# Reshaping a minibinder against Megalodesulfovibrio gigas globin

The target is a globin from Megalodesulfovibrio gigas.

Target sequence: MNREALVSSAARLTPPSVEAVQEYAAHVPVLAALLDDAMLAHPNLEQLVGSGNMAMMQNNHRNHFRYMASVMAVYDPASFAETVVWVVRTYRAHGFSLAYWPVMLEQALQAMQRTLRPATAAQVAPFYEWLASQLEGIAHVAAAPTAWETASPMPPVCGEAS

Starting minibinder: MEKSKAKIFPLPGDIQVLFMDPRNNDIIFFFFEHDKIEKMSKKEKKKYDLFIKLFEKYSGKDASEISAVLFELTEKEYKEIIKIIKE

In silico complex, binder last:
Amino acid sequence: MNREALVSSAARLTPPSVEAVQEYAAHVPVLAALLDDAMLAHPNLEQLVGSGNMAMMQNNHRNHFRYMASVMAVYDPASFAETVVWVVRTYRAHGFSLAYWPVMLEQALQAMQRTLRPATAAQVAPFYEWLASQLEGIAHVAAAPTAWETASPMPPVCGEAS
Amino acid sequence: MEKSKAKIFPLPGDIQVLFMDPRNNDIIFFFFEHDKIEKMSKKEKKKYDLFIKLFEKYSGKDASEISAVLFELTEKEYKEIIKIIKE
């Protein structure tokens, strides 16, 4: 998986209507609170986010929903793909497991289904499904920190996957 | 070393900034709500003015337009942001 493939797949996403983005944005505090509750109830939470990171996780939920509202309002697939690579790298550096993302994204989808009109949830859901489906590719690009900024990408030396 | 970047969104309700700092393994979000601009502290206003200046420099647009720009920071710009964050 490389940067161009991520950008190409992000380019197929359709930004939601102005009305859907406005509804999503208006519910950011409710969505963040629901996501807080769902994640704090998760039995393996400490393994997902790392010891001592509960407050960081909750702040991250608010940043996530506010940022996604902005992404959808002014959609640029290339910059979205690049920023999610940086987000995944940063979470890893702060002790978040990659396994955090499938759990968090599913809980966010459930929060939206409980809170937003069906038409709005349906328009937003593809962005969350994209993040979940592309996570391995995003993580691969994130693990090579020079690949996005330099002419000489770091060689893949990962022994985990064959 | 990977260069720092920023993404700036002037929106109808606020101006949002994503500051990506690989040197410190950090991403910092700033949210400057339009209805609170007159109540900003001197420190918050200094951050706001810096990000408006950067937006206009890199986008070539007025910050009153709804848009977004992602750009690589020069070393001087990076140091300005770090200094203001630490003040």
């Amino acid at each position: 998986m490389n940067r161009e493939a991520l950008v190409s797949s992000a380019a197929r996403l359709t930004p939601p209507s102005v009305e859907a983005v406005q509804e999503y944005a208006a519910h950011v505090p409710v969505l963040a609170a629901l996501l807080d509750d769902a994640m704090l109830a998760h039995p393996n939470l400490e393994q997902l986010v790392g010891s001592g990171n509960m407050a960081m996780m909750q702040n991250n939920h608010r940043n996530h929903f506010r940022y996604m509202a902005s992404v959808m309002a002014v959609y640029d697939p290339a910059s979205f793909a690049e920023t999610v690579v940086w987000v995944v790298r940063t979470y890893r550096a702060h002790g978040f497991s990659l396994a955090y993302w499938p759990v968090m994204l599913e809980q966010a989808l459930q929060a939206m289904q409980r809170t937003l009109r069906p038409a709005t949830a349906a328009q937003v859901a593809p962005f969350y499904e994209w993040l979940a489906s592309q996570l391995e590719g995003i993580a691969h690009v994130a693990a090579a920190p020079t690949a996005w900024e330099t002419a000489s990408p770091m060689p893949p030396v990962c022994g985990e996957a064959s | 070393m990977e260069k720092s970047k920023a993404k700036i969104f002037p929106l109808p309700g606020d101006i949002q900034v994503l500051f990506m700092d690989p040197r410190n393994n950090d991403i910092i979000f700033f949210f400057f709500e339009h209805d609170k601009i007159e109540k900003m502290s001197k420190k918050e206003k200094k951050k706001y003015d810096l990000f408006i200046k950067l937006f206009e420099k890199y986008s070539g647009k007025d910050a009153s337009e709804i848009s977004a720009v992602l750009f690589e920071l020069t070393e001087k710009e990076y140091k300005e942001i770090i200094k203001i964050i630490k003040e």

Every structure and binding effect described here is a computer prediction, and none is a measurement.

## Candidate 1

With p.Ser4Gln, p.Asp21Gly and p.Pro22Phe, the binder ranks far worse than the starting sequence, which remains the working design. Originally, its loop residue Pro22 rests against the target's Trp86, while Ser4 and Asp21 only graze that ring. The variant has no reliable docked position. Glycine and the loss of proline may together loosen the backbone beside the tryptophan.

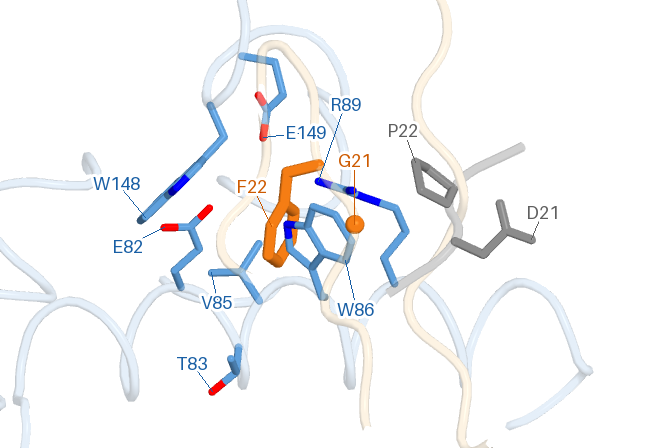
Binder replacements p.Pro22Phe and p.Asp21Gly are overlaid on the earlier pose near target Trp86 and Arg89, with old side chains gray, new ones orange and target residues blue. Dashes in these pictures mark polar contacts in a single prediction; some don't hold up in repeat predictions, and the text doesn't count them.

## Candidate 2

The combination of p.Gln16Leu, p.Asp26Gly and p.Leu70Ile is computed to be strongly unfavorable. In the working design, Gln16 hydrogen-bonds to the target's Ser70, Asp26 brushes target Thr90 and His94, and Leu70 lies against target Ser79. No convincing complex emerges. Leucine cannot make glutamine's hydrogen bond, and glycine tends to weaken a strand, so either could contribute.

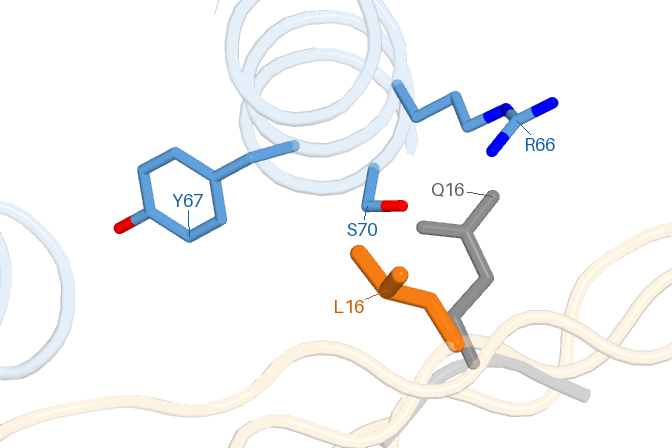
Binder p.Gln16Leu is shown with target Arg66, Tyr67 and Ser70.

## Candidate 3

Together, p.Glu2Asp, p.Lys5Arg, p.Met20Leu and p.Pro22Ala are predicted to be very damaging. Binder Glu2 and Lys5 normally form salt bridges with the target's Arg89 and Glu82, respectively, while Glu2, Met20 and Pro22 surround its Trp86. The charges are preserved, yet the placement becomes uncertain. Shorter aspartate and branched leucine may fit this patch poorly.

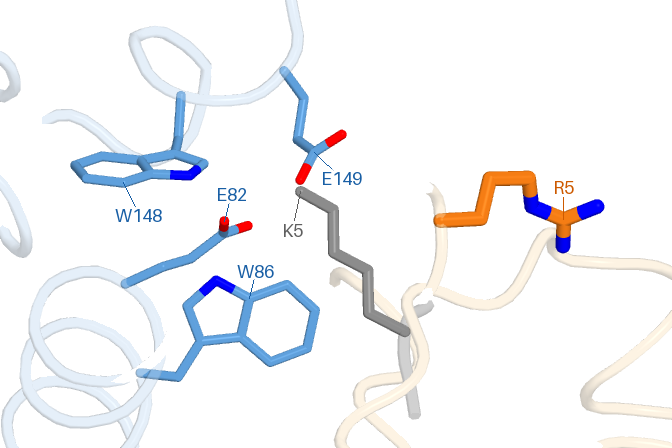
Binder p.Lys5Arg is overlaid on the earlier pose near target Glu82 and Trp86.

## Candidate 4

After p.Lys5Asp, p.Phe29Tyr and p.Glu33Gln, the modelled interface deteriorates sharply. No dependable pose remains, but the old contacts suggest possible causes. Position 5 turns negative opposite the target's Glu82, and position 33 loses the charge that paired with target Arg66. Tyrosine also adds a hydroxyl where Phe29 fits against target Asn63 and Tyr67.

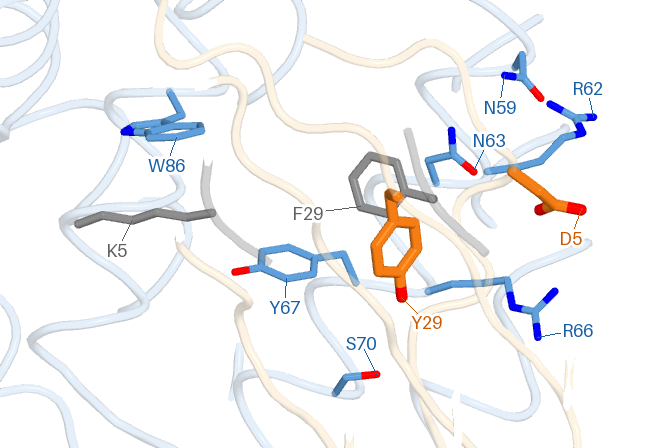
Binder p.Phe29Tyr and p.Lys5Asp are overlaid on the earlier pose, with target Asn63, Tyr67 and Trp86.

## Candidate 5

Carrying p.Glu2Ile, p.Lys5His, p.Met20Phe and p.Pro22Trp, this candidate is far inferior by the score. The new His5, Phe20 and Trp22 all touch the target's Trp86, and Trp22 also reaches its Trp148. However, the salt bridges from binder positions 2, 5 and 14 to target Arg89, Glu82 and Arg66 disappear. Extra aromatic contact, even with new hydrogen bonds from binder Gln16 and Asp26, apparently fails to make up for the losses.

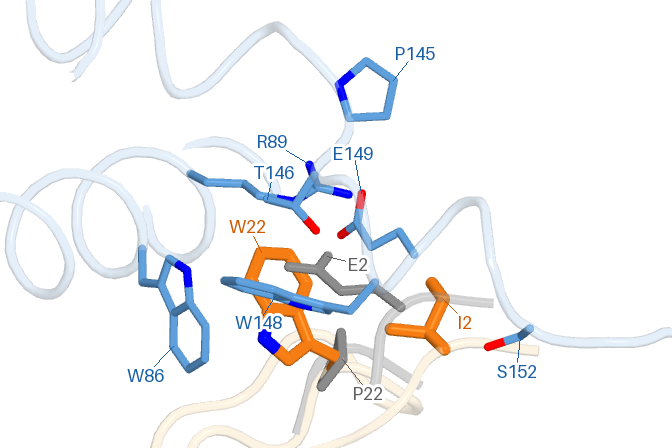
Binder p.Pro22Trp and p.Glu2Ile are shown with target Trp86, Arg89, Trp148 and Glu149.

## Candidate 6

A binder with p.Gln16Arg, p.Asn25Gly, p.Asp26Glu and p.Glu33Gln ranks much worse. Its position on the target is unresolved. Placing arginine at 16 while neutralizing Glu33 makes the surface near the target's Arg66 more positive, which could repel it. Glycine also removes the side chain with which Asn25 touches target Ala93.

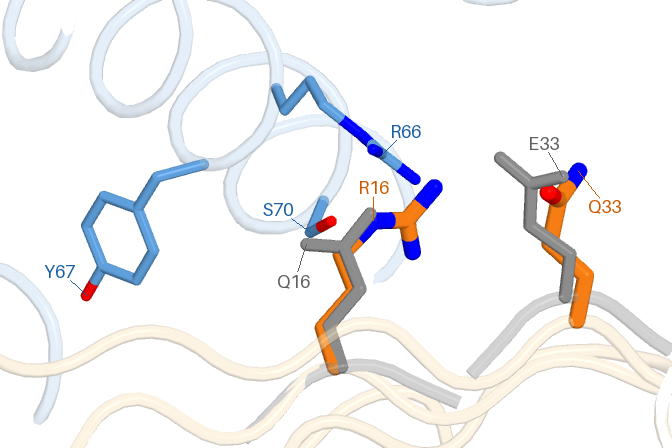
Binder p.Gln16Arg and p.Glu33Gln are overlaid on the earlier pose beside target Arg66, Tyr67 and Ser70.

## Candidate 7

Introducing p.Phe9Tyr, p.Asp14Pro and p.Glu33Asp is computed to be highly unfavorable. Binder Phe9 normally nestles against the target's Tyr67, Ser70 and Val71, while Asp14 and Glu33 pair with its Arg66. No trustworthy pose is found. A hydroxyl may be awkward in the largely nonpolar site around Phe9, proline may distort the second strand, and Asp33 has less reach than glutamate.

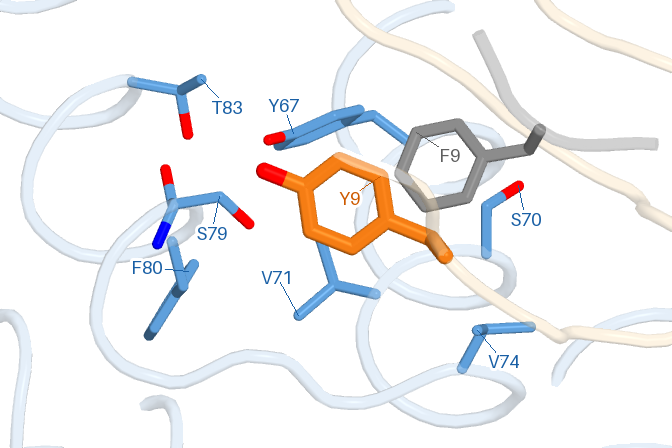
Binder p.Phe9Tyr is overlaid on the earlier pose among target Tyr67, Ser70, Val71 and Val74.

## Candidate 8

The set p.Asn25Gly, p.Lys45Leu and p.Leu70Met is predicted to be severely damaging. Binder Asn25 ordinarily touches the target's Ala93 and makes a backbone hydrogen bond with its His94. Leu70 meets target Ser79, and the helical Lys45 has no lasting contact. The variant cannot be placed with confidence. As in candidate 6, glycine at 25 may make the start of the third strand too flexible, though it is never tested alone.

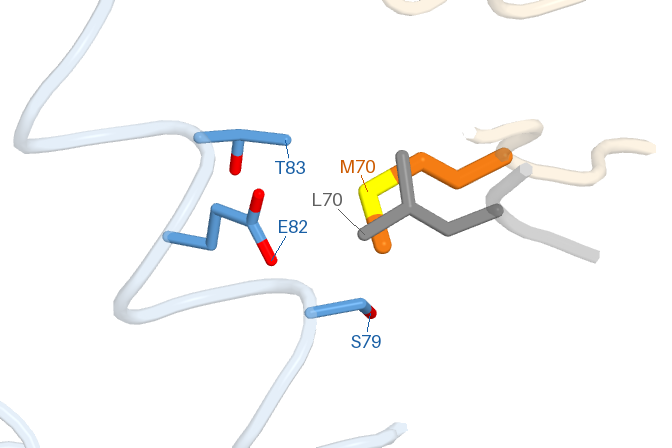
Binder p.Leu70Met is overlaid on the earlier pose near target Ser79, Glu82 and Thr83.

## Candidate 9

With p.His34Arg, p.Leu70Met, p.Lys76Glu and p.Ile82Lys, the binder ranks about the same, so the working design stays. Only position 70 is in steady contact, and its longer methionine keeps the target's Ser79 while reaching Glu82. The pose shifts, and binder Met20 loses target Thr83. Methionine can evidently fit here, which points toward the other replacements in candidate 8.

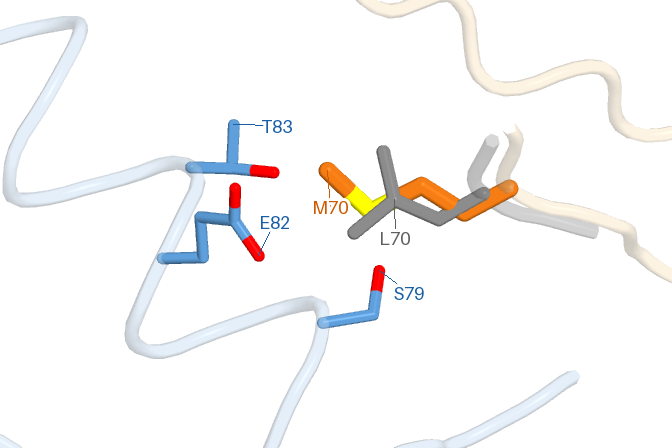
Binder p.Leu70Met is shown with target Ser79, Glu82 and Thr83.

## Candidate 10

The modelled interface deteriorates greatly with p.Gln16Asn, p.Ile27Tyr and p.Glu33Phe. In the working design, Ile27 fits against the target's Trp86, Val87 and Thr90, where tyrosine may be too bulky. Asparagine at 16 may fall short of target Ser70, and phenylalanine at 33 cannot form a salt bridge. Without a credible pose, these explanations remain guesses.

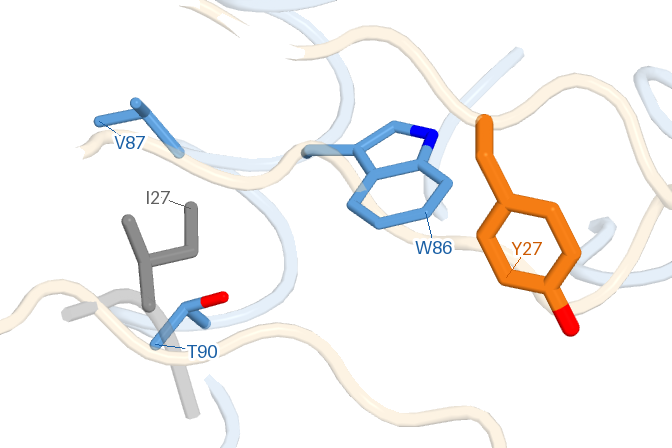
Binder p.Ile27Tyr is overlaid on the earlier pose against target Trp86, Val87 and Thr90.

## Candidate 11

Combining p.Pro22Lys, p.Glu33Lys and p.Glu72Val gives a design that is much inferior by the score. No well-defined complex is predicted. Lysine at 33 puts a like charge where glutamate attracted the target's Arg66, and lysine at 22 replaces a compact ring against target Trp86. Binder Glu72 has no regular partner on the target to lose.

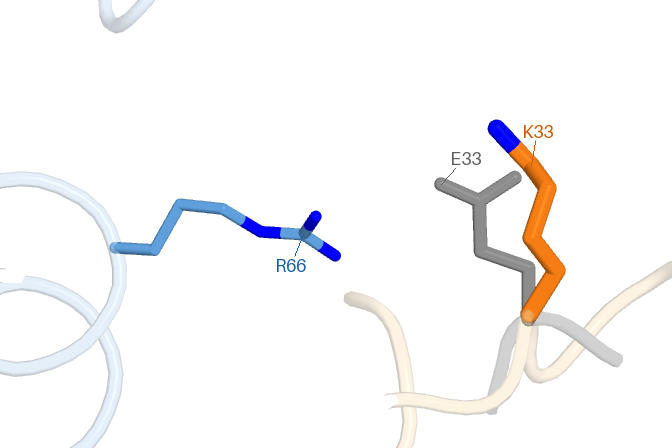
Binder p.Glu33Lys is overlaid on the earlier pose beside target Arg66.

## Candidate 12

The trio p.Lys7Leu, p.Asp14Tyr and p.Ala63His is predicted to be advantageous, and this becomes the working design. Binder position 7 gives up its hydrogen bond to the target's Ser79, and the leucine only skims target Tyr67, Ser79 and Thr83. Tyr14 trades aspartate's salt bridge with target Arg66 for a hydrogen bond to Ser70, which binder Gln16 now simply rests against. His63 makes no steady contact.

Tyrosine generally suits a strand better than aspartate does, and leucine may be easier to bury than lysine. Still, the contacts do not clearly explain the gain, and no single replacement can claim it.

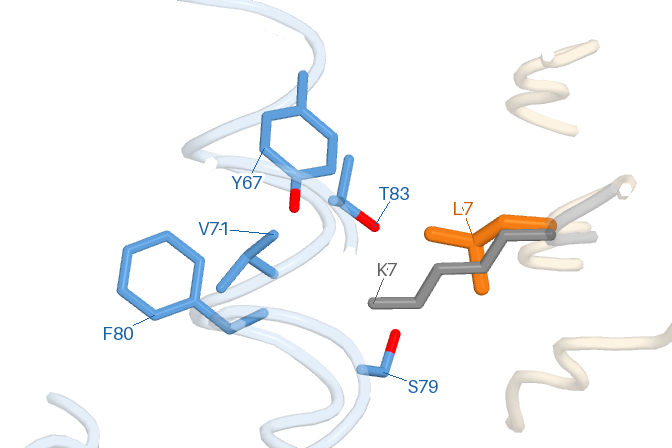
Binder p.Lys7Leu is shown with target Tyr67, Ser79 and Thr83.

## Candidate 13

Adding p.Leu7Pro, p.Phe9Tyr and p.Pro22Glu makes the binder rank far worse than the new working design. The docking becomes unreliable. Proline removes a backbone hydrogen-bond donor from the first strand, and glutamate brings charge to a position that touches the target's Trp86. Tyrosine at 9, where phenylalanine meets target Tyr67 and Val71, again appears in a poorly ranked set.

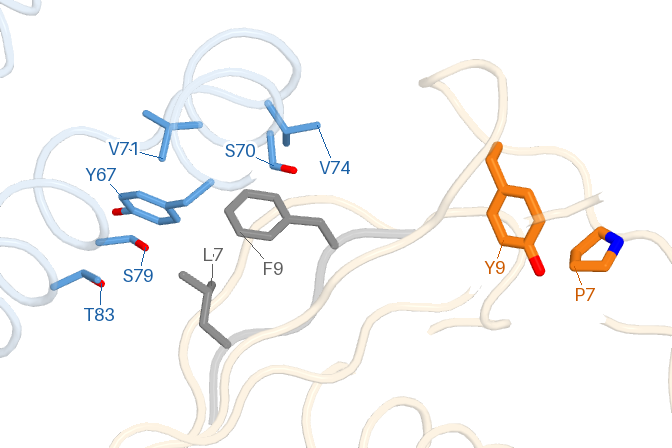
Binder p.Phe9Tyr and p.Leu7Pro are overlaid on the earlier pose near target Tyr67, Val71 and Ser79.

## Candidate 14

The replacements p.Leu18Ile, p.Pro22Ala and p.Ala68Ser are predicted to be tolerated, with no clear gain, and are not kept. Each preserves its target partner: Ile18 has Tyr67, Ala22 has Trp86, and Ser68 has Val74. Binder Leu7 and Phe9 gain contact with target Ser79 and Val74, while Asn25 lets go of target Ala93 and His94. Similar side-chain sizes probably explain the small net effect.

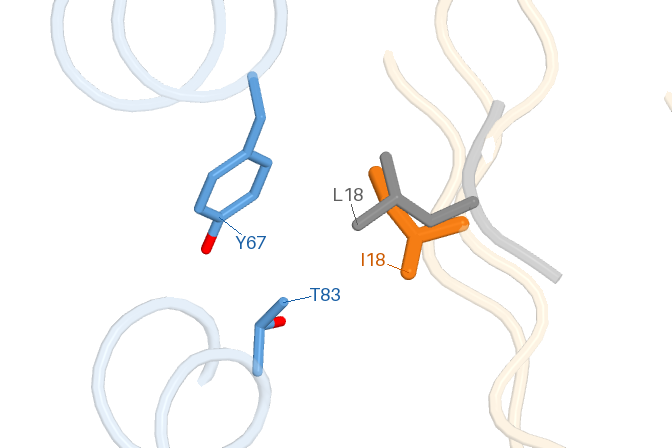
Binder p.Leu18Ile is shown with target Tyr67 and Thr83.

## Candidate 15

With p.Gly13Thr, p.Gln16Glu, p.Ala68Ser and p.Leu70Met, the modelled interface improves, and all four pass into the working design. Binder Glu16 hydrogen-bonds to the target's Ser70 and lies against its Arg66. Met70 extends from target Ser79 to Glu82, Ser68 keeps target Val74, and Thr13 has no steady contact. Binder Phe29 loses target Tyr67.

Glutamate has glutamine's reach plus a charge that complements the arginine, which the leucine, arginine and asparagine tried here all lack. Since Ser68 and Met70 have each appeared in neutral candidates, Glu16 is a plausible contributor, although its effect is not isolated.

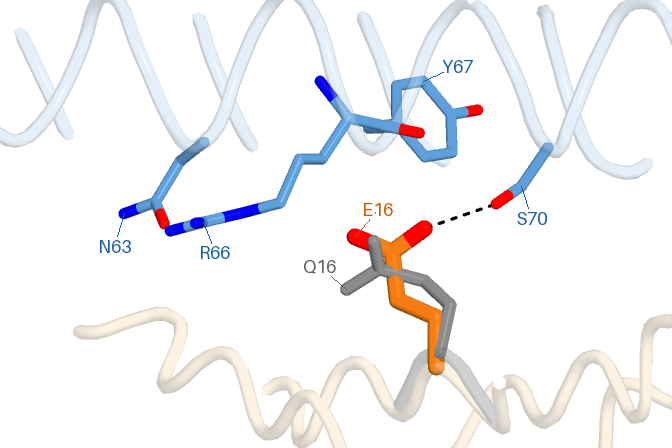
Binder p.Gln16Glu is shown with target Arg66, Tyr67 and Ser70.

## Candidate 16

A version with p.Lys5Arg, p.Asn25Leu, p.His34Ile and p.Met70Arg is level by the score, leaving the working design unchanged. Binder Arg5 retains the salt bridge to the target's Glu82. Arg70 adds another and reaches target Val157, but sits near the like charge of target Arg3. Leu25 keeps target Ala93 without the backbone bond to His94, and Ile34 makes no lasting contact. Binder Glu2 and Ile27 lose their packing with target Trp86 and Val87, respectively, so gains and losses seem to cancel.

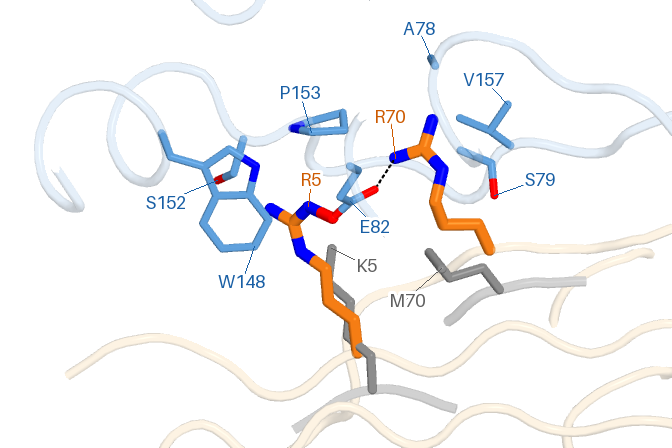
Binder p.Met70Arg and p.Lys5Arg are shown with target Ser79, Glu82 and Val157.

## Candidate 17

The effect of p.Pro22Ala, p.Ile52Val and p.Ser64Thr is computed to be roughly neutral, and none is carried forward. Binder Ala22 touches the target's Trp86 as proline does, and the other two positions have no steady contact before or after. Binder Ser68 slips off target Val74. A small nonpolar side chain appears sufficient at 22, suggesting that alanine alone does not explain candidate 3.

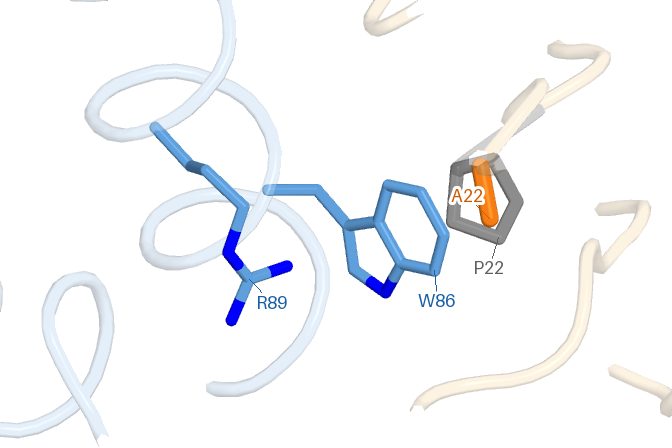
Binder p.Pro22Ala is shown with target Trp86 and Arg89.

## Candidate 18

With p.Leu18Ile, p.Pro22Ala and p.Glu38Asp, the ranking hardly moves and the working design stands. Binder Ile18 stays on the target's Tyr67, Ala22 meets its Trp86 and Trp148, and Asp38 has no steady partner. Binder Phe9 and Phe29 pick up target Val74 and Tyr67, while Lys5, Met20 and Asn25 lose packing with target Glu82, Thr83 and Ala93. Contact appears to be redistributed without a net benefit.

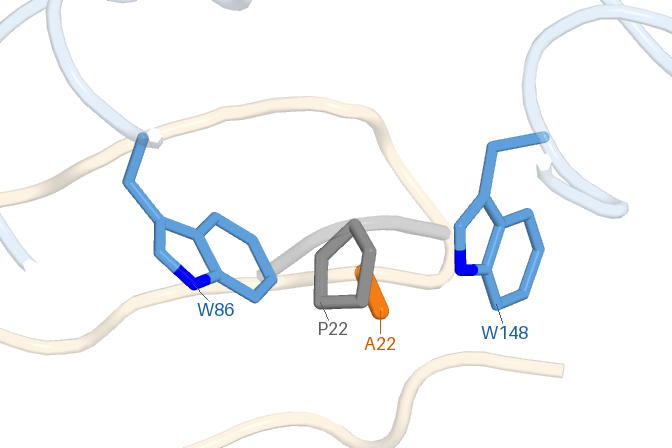
Binder p.Pro22Ala is shown near target Trp86 and Trp148, with the old binder overlaid on the new pose.

## What the predictions favor

Candidate 15 is the best design overall, ranking above the start with a confidently modelled interface. It carries p.Lys7Leu, p.Gly13Thr, p.Asp14Tyr, p.Gln16Glu, p.Ala63His, p.Ala68Ser and p.Leu70Met.

Final minibinder: MEKSKALIFPLPTYIEVLFMDPRNNDIIFFFFEHDKIEKMSKKEKKKYDLFIKLFEKYSGKDHSEISSVMFELTEKEYKEIIKIIKE

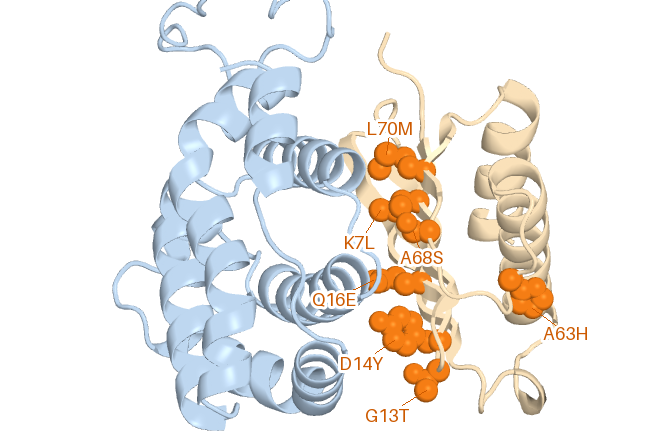
The final complex shows the target in pale blue and the binder in pale orange, with side chains that differ from the start as orange spheres.

The predictions favor binder strands that lay nonpolar side chains across the target's helices. Binder Phe9 and Leu18 cover target Tyr67, with Leu11, Phe29 and Phe31 on neighboring Ser70, Asn63 and Arg66. Binder Met20, Pro22 and Ile27 gather around target Trp86. Isoleucine is tolerated at 18 and alanine at 22, whereas large or charged residues at 22 occur only in poorly ranked candidates.

Around this core, the models favor matched polar groups. Binder Tyr14 and Glu16 hydrogen-bond to target Ser70, with Glu16 also beside Arg66. An acid at binder position 2 pairs with target Arg89, and a base at 5 with target Glu82. Binder position 70 accepts a long, flexible side chain that reaches target Ser79 and Glu82. Glu33 is worth keeping because every candidate that replaces it ranks far worse, although its salt bridge is not among the final contacts.

The changes to avoid are new glycines or prolines in the binder's strands, tyrosine at 9, 27 or 29, positive charge facing target Arg66, negative charge facing target Glu82, and aromatic bulk gained at the cost of salt bridges. Each was tested alongside other replacements, so these are predicted tendencies rather than isolated effects.